# Substitutions in a nanobody against thioredoxin 1

The target was thioredoxin 1 from Sphingobacterium.

Target sequence: MIFLDQKSDKPRFMQFTAAWCGPCRVLNPIVDNIKSQKPAEVDFMRIDVDTQSDIAEEFNIRGVPTIILLDKDGKISWRHTGLASEKEIINQIDSLL

Starting nanobody, numbered sequentially like the target: QVQLVESGGGSVQAGGSLRLSCAASGTISFIYLVGWFRQAPGKEREGVAALFVGREEPYYADSVKGRFTVSLDNAKNTVYLQMNSLKPEDTALYYCAATTDYRRRGLNPGDYDYWGQGTQVTVSA

Predicted starting complex, target first:
Amino acid sequence: MIFLDQKSDKPRFMQFTAAWCGPCRVLNPIVDNIKSQKPAEVDFMRIDVDTQSDIAEEFNIRGVPTIILLDKDGKISWRHTGLASEKEIINQIDSLL
Amino acid sequence: QVQLVESGGGSVQAGGSLRLSCAASGTISFIYLVGWFRQAPGKEREGVAALFVGREEPYYADSVKGRFTVSLDNAKNTVYLQMNSLKPEDTALYYCAATTDYRRRGLNPGDYDYWGQGTQVTVSA
Repeated sequence: MIFLDQKSDKPRFMQFTAAWCGPCRVLNPIVDNIKSQKPAEVDFMRIDVDTQSDIAEEFNIRGVPTIILLDKDGKISWRHTGLASEKEIINQIDSLL
Repeated sequence: QVQLVESGGGSVQAGGSLRLSCAASGTISFIYLVGWFRQAPGKEREGVAALFVGREEPYYADSVKGRFTVSLDNAKNTVYLQMNSLKPEDTALYYCAATTDYRRRGLNPGDYDYWGQGTQVTVSA
């Protein structure tokens, strides 16, 4: 496992996306705004399911966009497919801080 | 939940044309592949045509290549099957099907999770 069950000094926010995914383009600026508010508290990563398929397979990603939030022990605290509001994402992140 | 409703079936003489429609409703933003299947009496259900919606990438059975065209109308959330140069062997109950798994491709019915009730196409000699 690259990320699952691997310890980290920060929670990891994993955003799964694809070039052909229209809703992914809507989620990107929402996540970018959150990232600007919390740059030191969470590791943010954007994963393309076509070019980084091994990571997508690790989490059994079947749809995009998908958010996977990992705690410091590499356990999934939140899995969400589809759009999410800034408020919902911040609430999930804050639950781990 | 995805619901699929086929329409446009009917009777036509050989050489004629029909256009089938598959209107999707429910959580349709997660439909990545839409397929058309058909089943004639006494035969197994077979794949006819499919479309990977995000890239509008079509797939066709060899028996329909050059005669059938699959397409998408995003504004209406509808996938079409244009059937030209119809033959009596195209007579079947036609089903629309969809999957919400972006990894699935092609015309294998086992890869499709949601199915319509079917629309009958009858082609007379």

All structures and changes in binding described here were predicted by computation, and none was confirmed by measurement.

Round 1. When we introduced Y32→L and D101→F into the starting binder, what the prediction showed was far looser binding. In CDR1, Y32 had rested against target W20 and G63 and hydrogen-bonded to the backbone of V64. In CDR3, D101 had lain against target R62. Leucine lacks tyrosine's ring and hydroxyl, and phenylalanine put a bulky, neutral group beside a positive charge, so either could have done harm. The variant could not be placed reliably on the target and was dropped.

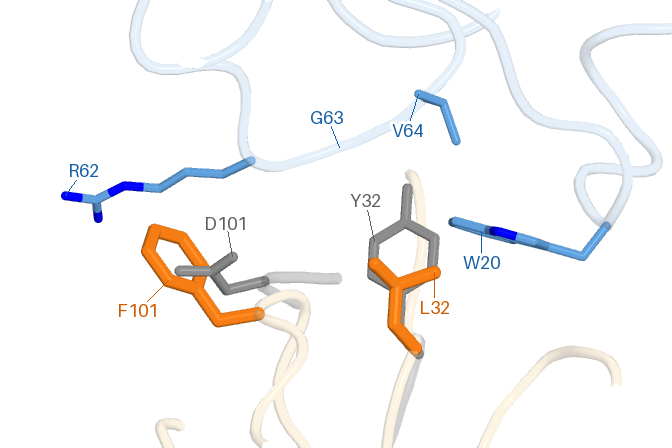
Y32→L and D101→F, overlaid on the earlier pose near target W20, R62, G63 and V64, with old side chains gray, new ones orange and target residues blue. Each close-up shows one of several predicted models, with close polar atoms joined by dashes; some don't hold up in repeat predictions, and the text doesn't count them.

Round 2. Edited by F30→N, I31→F and R103→K, the binder was predicted to hold the target far less strongly. Binder F30 had covered target T81 and G82, I31 had made no lasting contact, and R103 had sat near the like charge of target R62. Lysine kept that charge, while asparagine removed a hydrophobic surface. No dependable pose emerged to separate the effects, and none of the substitutions was kept.

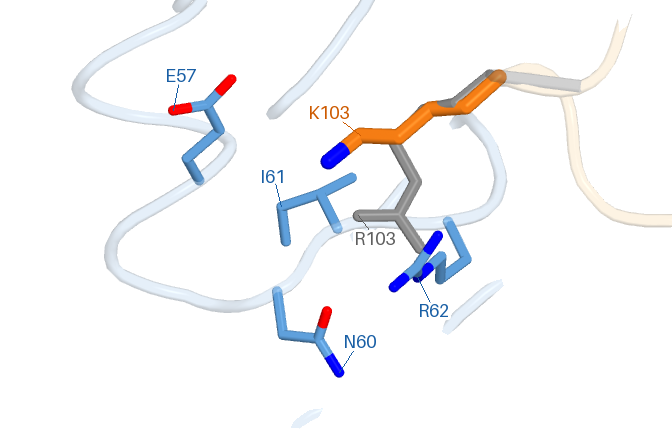
R103→K beside target E57, N60, I61 and R62.

Round 3. Given G54→N, Y102→G and R103→K, the binder was expected to bind far worse. Its G54 had only grazed target W20, but Y102 had nestled among target W20, V49, I61, R62 and G63, forming a backbone-to-backbone hydrogen bond with R62. Glycine removed that whole ring and made the loop more flexible, which made it the likeliest culprit, though not a proven one. The variant had no convincing pose and was discarded.

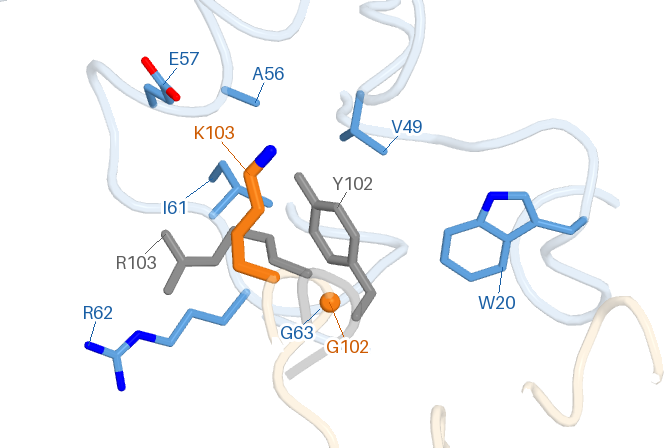
Y102→G and R103→K, overlaid on the earlier pose near target W20, V49, I61, R62 and G63.

Round 4. When S29→D was introduced into the starting binder, predicted binding improved. Neither serine nor aspartate at this CDR1 position kept up any contact with the target, so the contacts did not explain the gain. An effect on loop shape or overall charge was possible. The D29 variant became the best design so far.

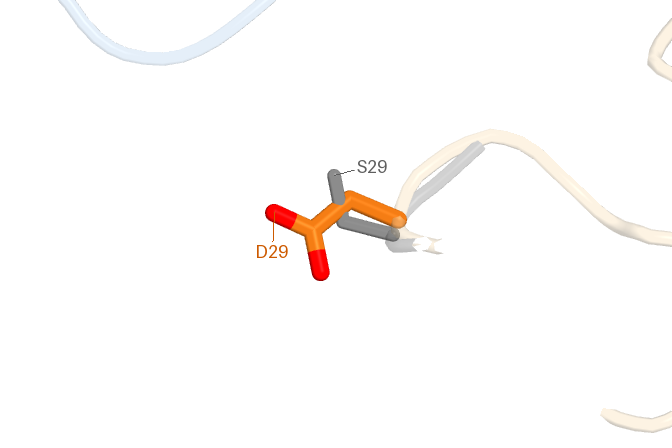
S29→D, with no target residue close enough to be drawn.

Round 5. The complex formed with a binder bearing T100→E and D101→E was predicted to be far looser than with the best design so far. Binder T100 had brushed target R62, and D101 had pressed against it. Extra negative charge might seem to suit an arginine, but the variant found no reliable placement, perhaps because the longer side chains did not fit. Both substitutions were rejected.

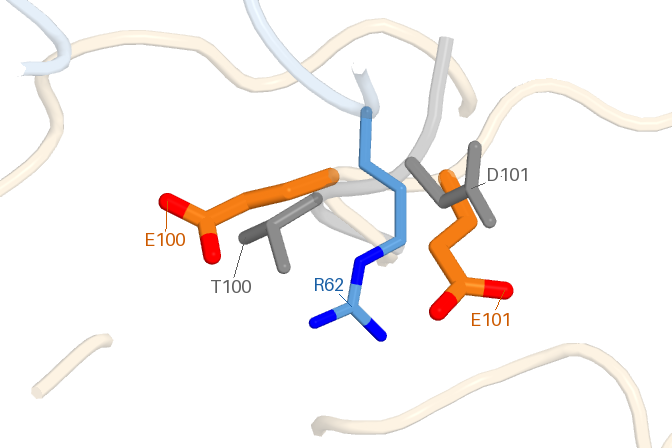
T100→E and D101→E, overlaid on the earlier pose near target R62.

Round 6. With D29→L, F30→D and R105→K introduced, we saw looser predicted binding. Binder L29 gained a contact with target P23, but D30 lost the hold that phenylalanine had on target T81 and G82. Position 105 stayed clear of the target with either side chain. The new contact apparently could not offset losing the ring, the beneficial D29, or both, and the variant was set aside.

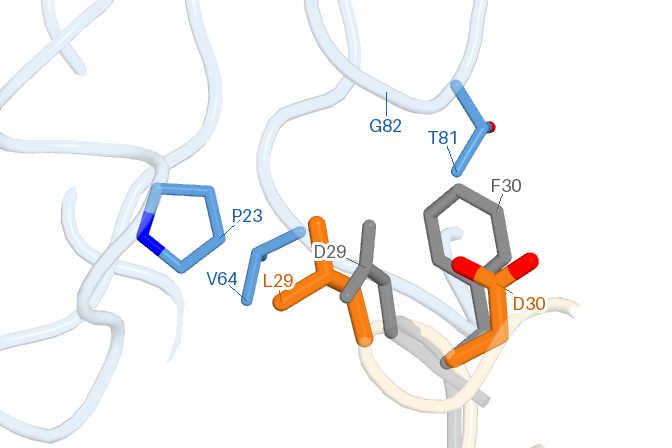
D29→L and F30→D near target P23, V64, T81 and G82.

Round 7. Once edited by F30→N, T100→S and N108→G, the binder was modelled as binding less strongly. Its N30 merely skimmed target V64 and T81, where phenylalanine had sat firmly on T81 and G82. Binder S100 brushed target R62 as threonine had, and position 108 remained out of contact. The small, polar residue at 30 was the most visible cause, although it was not tested alone. Nothing was carried forward.

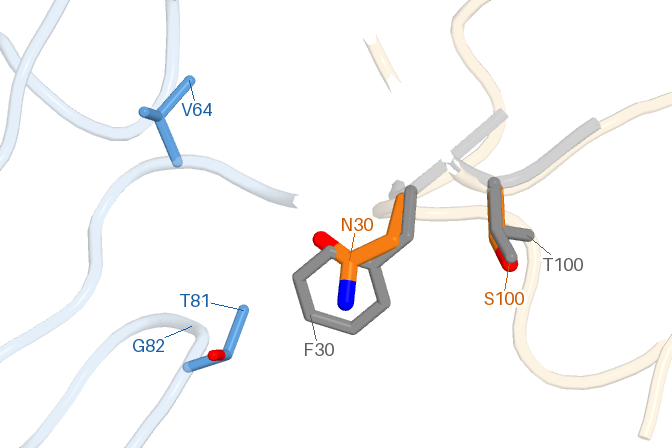
F30→N and T100→S, shown with target V64, T81 and G82.

Round 8. The binder given R55→K and Y102→D was predicted to bind far worse. In CDR2, R55 had lain against target W20 and formed a salt bridge with target D50. Lysine kept the charge but lacked the flat guanidinium group that suits a tryptophan ring. Aspartate at binder position 102 put a short, charged group where a ring had met largely nonpolar neighbours, probably a costly exchange. No trustworthy pose was found, and the pair was dropped.

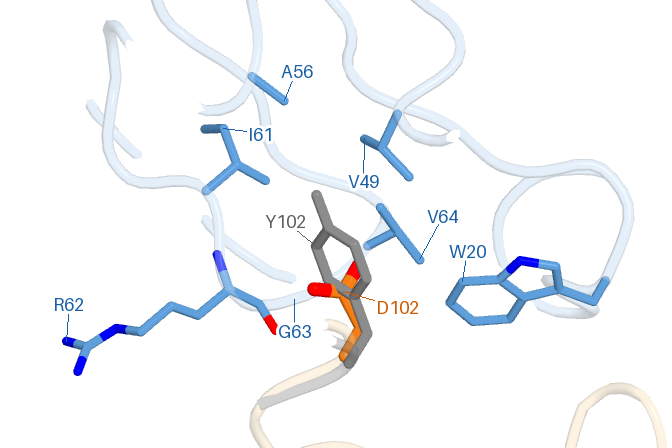
Y102→D, overlaid on the earlier pose near target W20, V49, I61, R62 and G63.

Round 9. When F52→L was introduced into the best design so far, predicted binding was left essentially unchanged. Binder F52, in CDR2, had touched target W20, whereas leucine made no consistent contact. The salt bridge from binder R55 to target D50 also disappeared, as did the contact of binder Y102 with target G63. These interactions therefore seemed dispensable, but with no gain the substitution was not adopted.

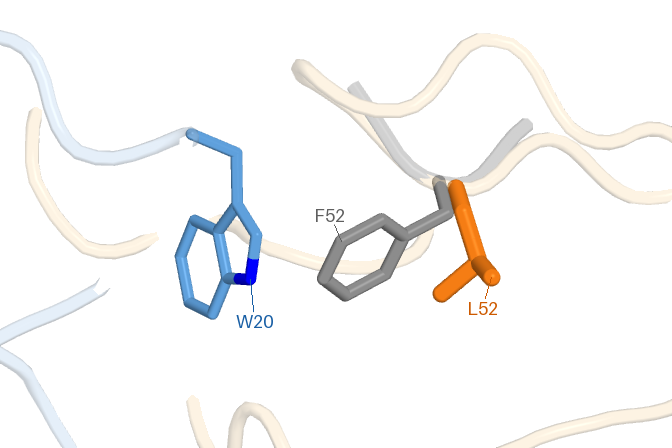
F52→L beside target W20.

Round 10. The complex with a binder bearing F52→R and R105→K was predicted to be tighter than with the best design so far. Binder R52 gave up the contact with target W20, K105 stayed away from the target, and the bridge between binder R55 and target D50 was lost. The contacts thus offered no explanation, and neither substitution could be credited alone. Both joined D29 in the new best design so far.

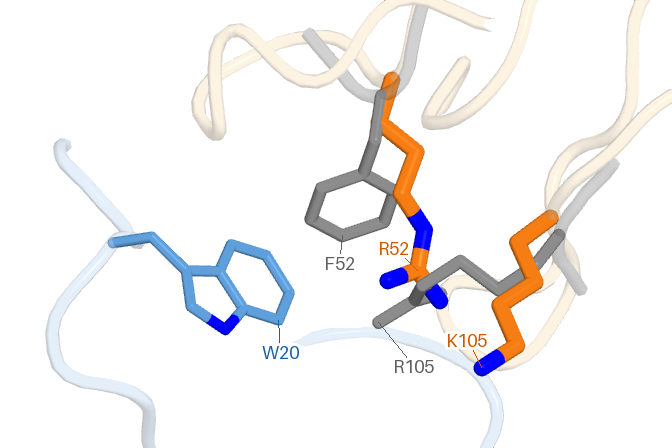
F52→R and R105→K, shown with target W20.

Round 11. When we introduced F30→N, T100→N and D101→N, the computed result was far looser binding. Binder N30 again only skimmed target V64 and T81, while N100 grazed target R62 and N101 still lay against it. Binder R103 no longer sat close to that arginine's charge and gained a hydrogen bond to the backbone of target I61. Those apparent benefits may have been outweighed by losing the ring at 30 and the negative charge at 101. The variant was rejected.

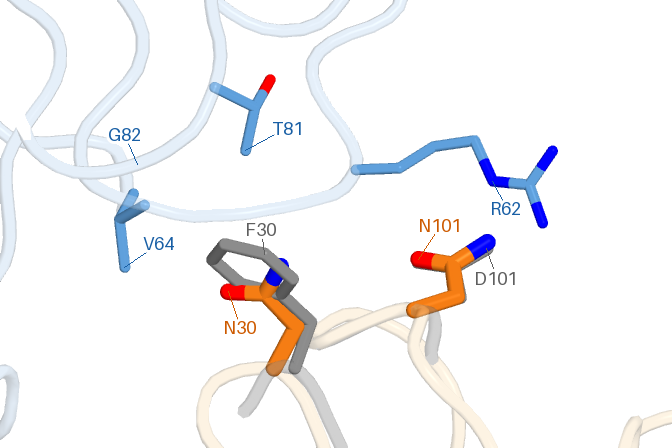
F30→N and D101→N near target R62, V64, T81 and G82.

Round 12. Edited by R55→W and Y102→F, the binder was expected to bind far less strongly, and its pose became uncertain. Tryptophan brought a bulky, neutral ring to where binder R55 had met target W20. Phenylalanine kept the ring that lay among target W20, V49 and I61 to G63, but removed its hydroxyl. Either crowding at 55 or the missing hydroxyl could have been responsible, and neither change was kept.

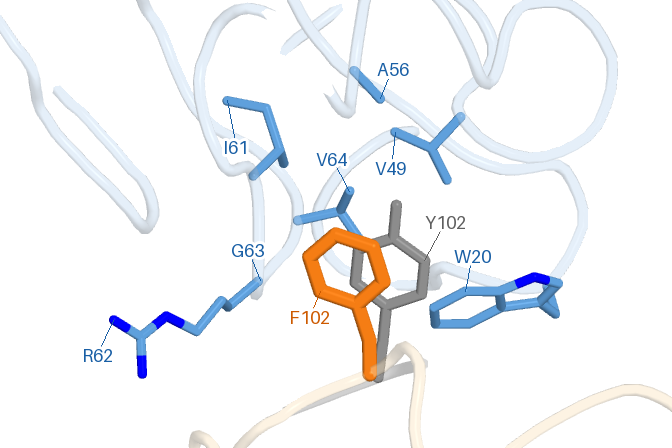
Y102→F, overlaid on the earlier pose near target W20, V49, I61, R62 and G63.

Round 13. Given F30→L alone, the binder was predicted to bind about as well as before. Leucine kept the contact with target T81 and lost the one with G82. Set beside the poorer variants carrying asparagine or aspartate, this suggested that binder position 30 needed a hydrophobic side chain, but not necessarily an aromatic one. The best design so far retained F30.

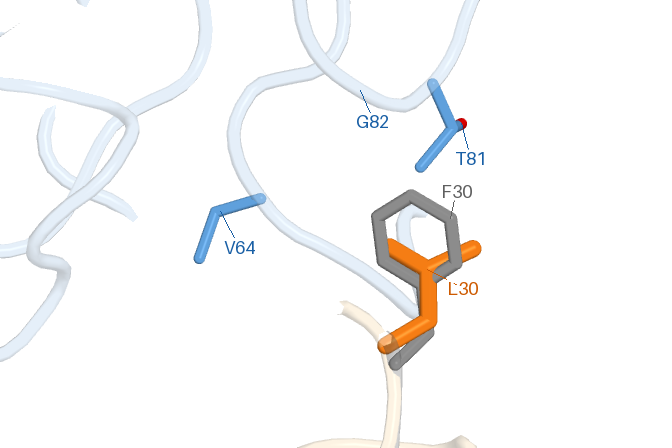
F30→L beside target V64, T81 and G82.

Round 14. When D29→S, R52→F and T100→S were introduced into the best design so far, predicted binding was greatly weakened. Binder F52 regained its contact with target W20, and binder R103 gained a hydrogen bond to target N60. Binder S29 touched nothing, and S100 still grazed target R62. The contacts did not account for the decline, but the variant had undone substitutions from both earlier gains, which plausibly contributed. It was discarded.

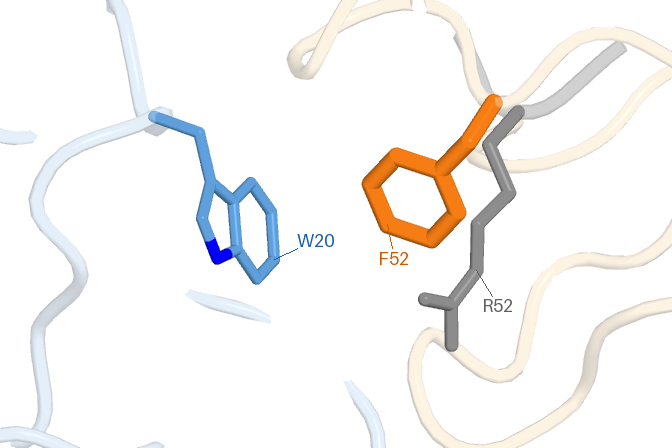
R52→F beside target W20.

Round 15. The complex with a binder bearing only D101→I was predicted to be far looser than with the best design so far. A branched, nonpolar side chain replaced the aspartate against target R62, and the binder no longer settled into a credible pose. This lone substitution showed how sensitive the position was, presumably because a small acidic group suited the arginine. D101 stayed.

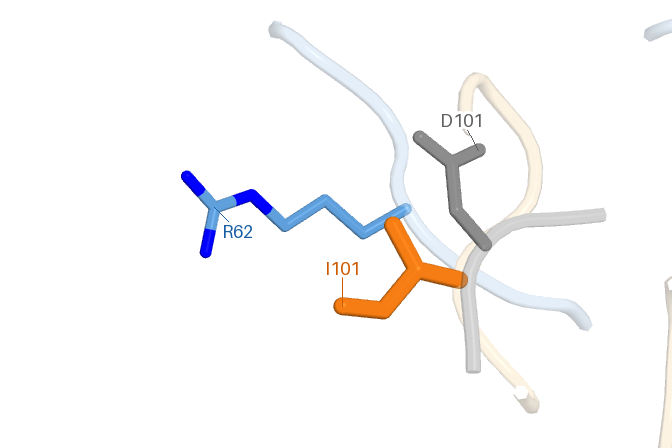
D101→I, overlaid on the earlier pose near target R62.

Round 16. On introducing Y32→I and Y102→F, we saw far looser predicted binding, with no reliable placement. Both binder tyrosines had touched target W20 and G63. Isoleucine removed the ring at 32 and probably the hydrogen bond to the backbone of target V64, while phenylalanine again removed the hydroxyl at 102. Their shares of the loss could not be separated, and both tyrosines were retained.

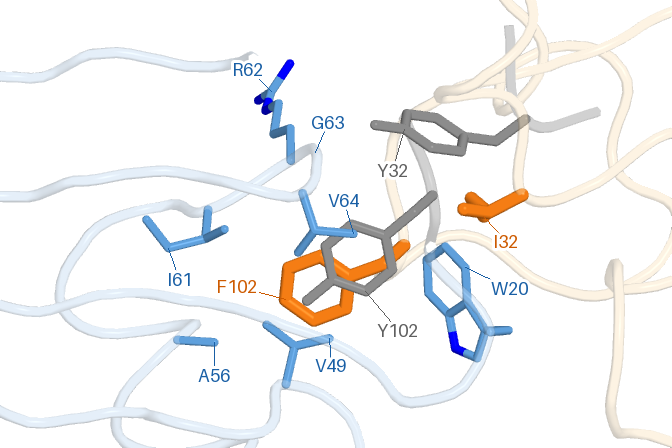
Y32→I and Y102→F, overlaid on the earlier pose near target W20, R62, G63 and V64.

Round 17. Edited by F30→L, P58→T and N108→G, the binder was predicted to bind more strongly. Its L30 rested on target T81 without reaching G82, and positions 58 and 108 were out of contact before and after. Since F30→L alone had been neutral, the gain presumably involved one or both of the other substitutions, perhaps through the shape of CDR2 or CDR3. All three passed into the new best design so far.

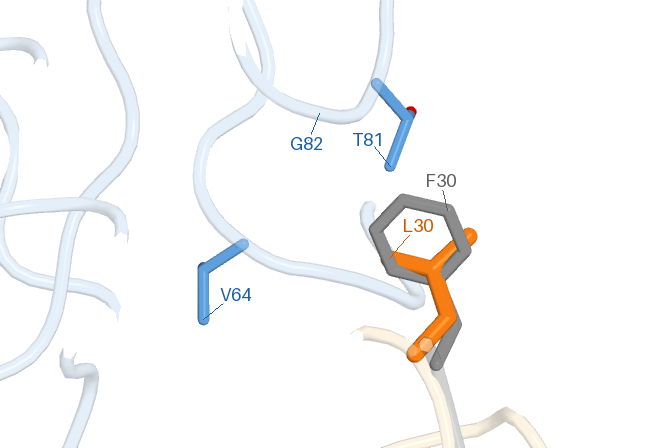
F30→L, shown with target V64, T81 and G82.

Round 18. Given D101→E alone, the binder was expected to bind far worse. Glutamate preserved the negative charge next to target R62 and added just one methylene group, yet the model could not place the variant with confidence. Charge alone was evidently not enough, and aspartate's shorter reach probably mattered. The substitution was rejected.

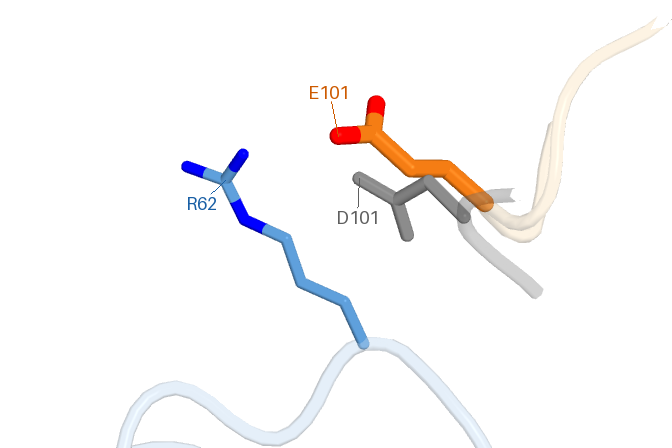
D101→E, overlaid on the earlier pose near target R62.

Round 19. When D101→R was introduced into the best design so far, predicted binding was greatly weakened, and no dependable pose remained. A long, positive side chain replaced the short, negative one against target R62, close to the already positive binder R103. Repulsion and poor fit were both plausible, and D101 was kept.

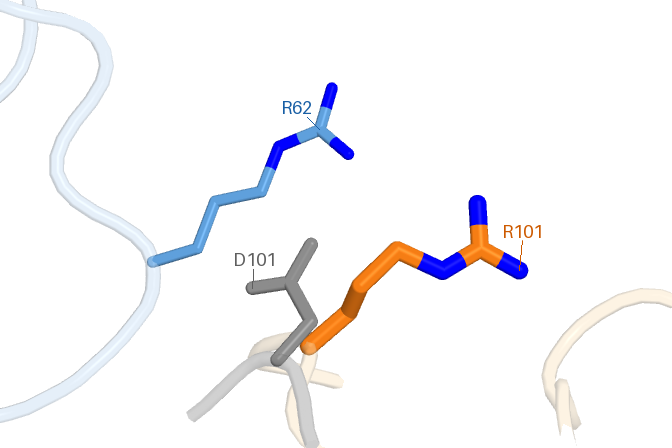
D101→R, overlaid on the earlier pose near target R62.

The best design overall came from round 17 and carried S29→D, F30→L, F52→R, P58→T, R105→K and N108→G. It was predicted to bind far better than the starting nanobody, with a confidently modelled interface.

Final sequence: QVQLVESGGGSVQAGGSLRLSCAASGTIDLIYLVGWFRQAPGKEREGVAALRVGREETYYADSVKGRFTVSLDNAKNTVYLQMNSLKPEDTALYYCAATTDYRRKGLGPGDYDYWGQGTQVTVSA

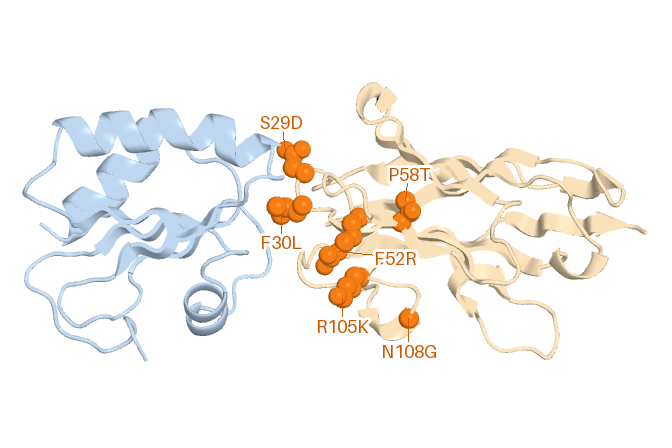
The whole final complex, with the target pale blue, the binder pale orange and the side chains that differ from the start as orange spheres.

The predictions favored a binder centred on the target's loop residues W20, V49 and I61 to V64. Binder Y102 lay in the middle of this patch, pairing its backbone with target R62, while binder Y32 touched target W20, G63 and V64 and hydrogen-bonded to the V64 backbone. Binder R55 added a contact with target W20, although its salt bridge to target D50 was expendable. Every variant that replaced one of these binder residues fared far worse, so the predictions favored keeping both tyrosines and the arginine, with the caveat that none was changed alone.

The clearest preference was for aspartate at binder position 101, against target R62. Isoleucine, glutamate and arginine each caused a large predicted loss on their own, suggesting a need for both short length and negative charge. At binder position 30, over the target's strand residue T81, the predictions favored a hydrophobic side chain, with leucine serving as well as phenylalanine and every polar variant faring worse.

The predicted gains came with substitutions that made no lasting target contact: D29 alone, R52 with K105, and T58 with G108 alongside L30. Extra contacts were no guarantee of improvement. For this target, the predictions favored varying the surrounding loop positions while avoiding changes to the two tyrosines, a polar residue over T81, or any substitute for the aspartate facing R62.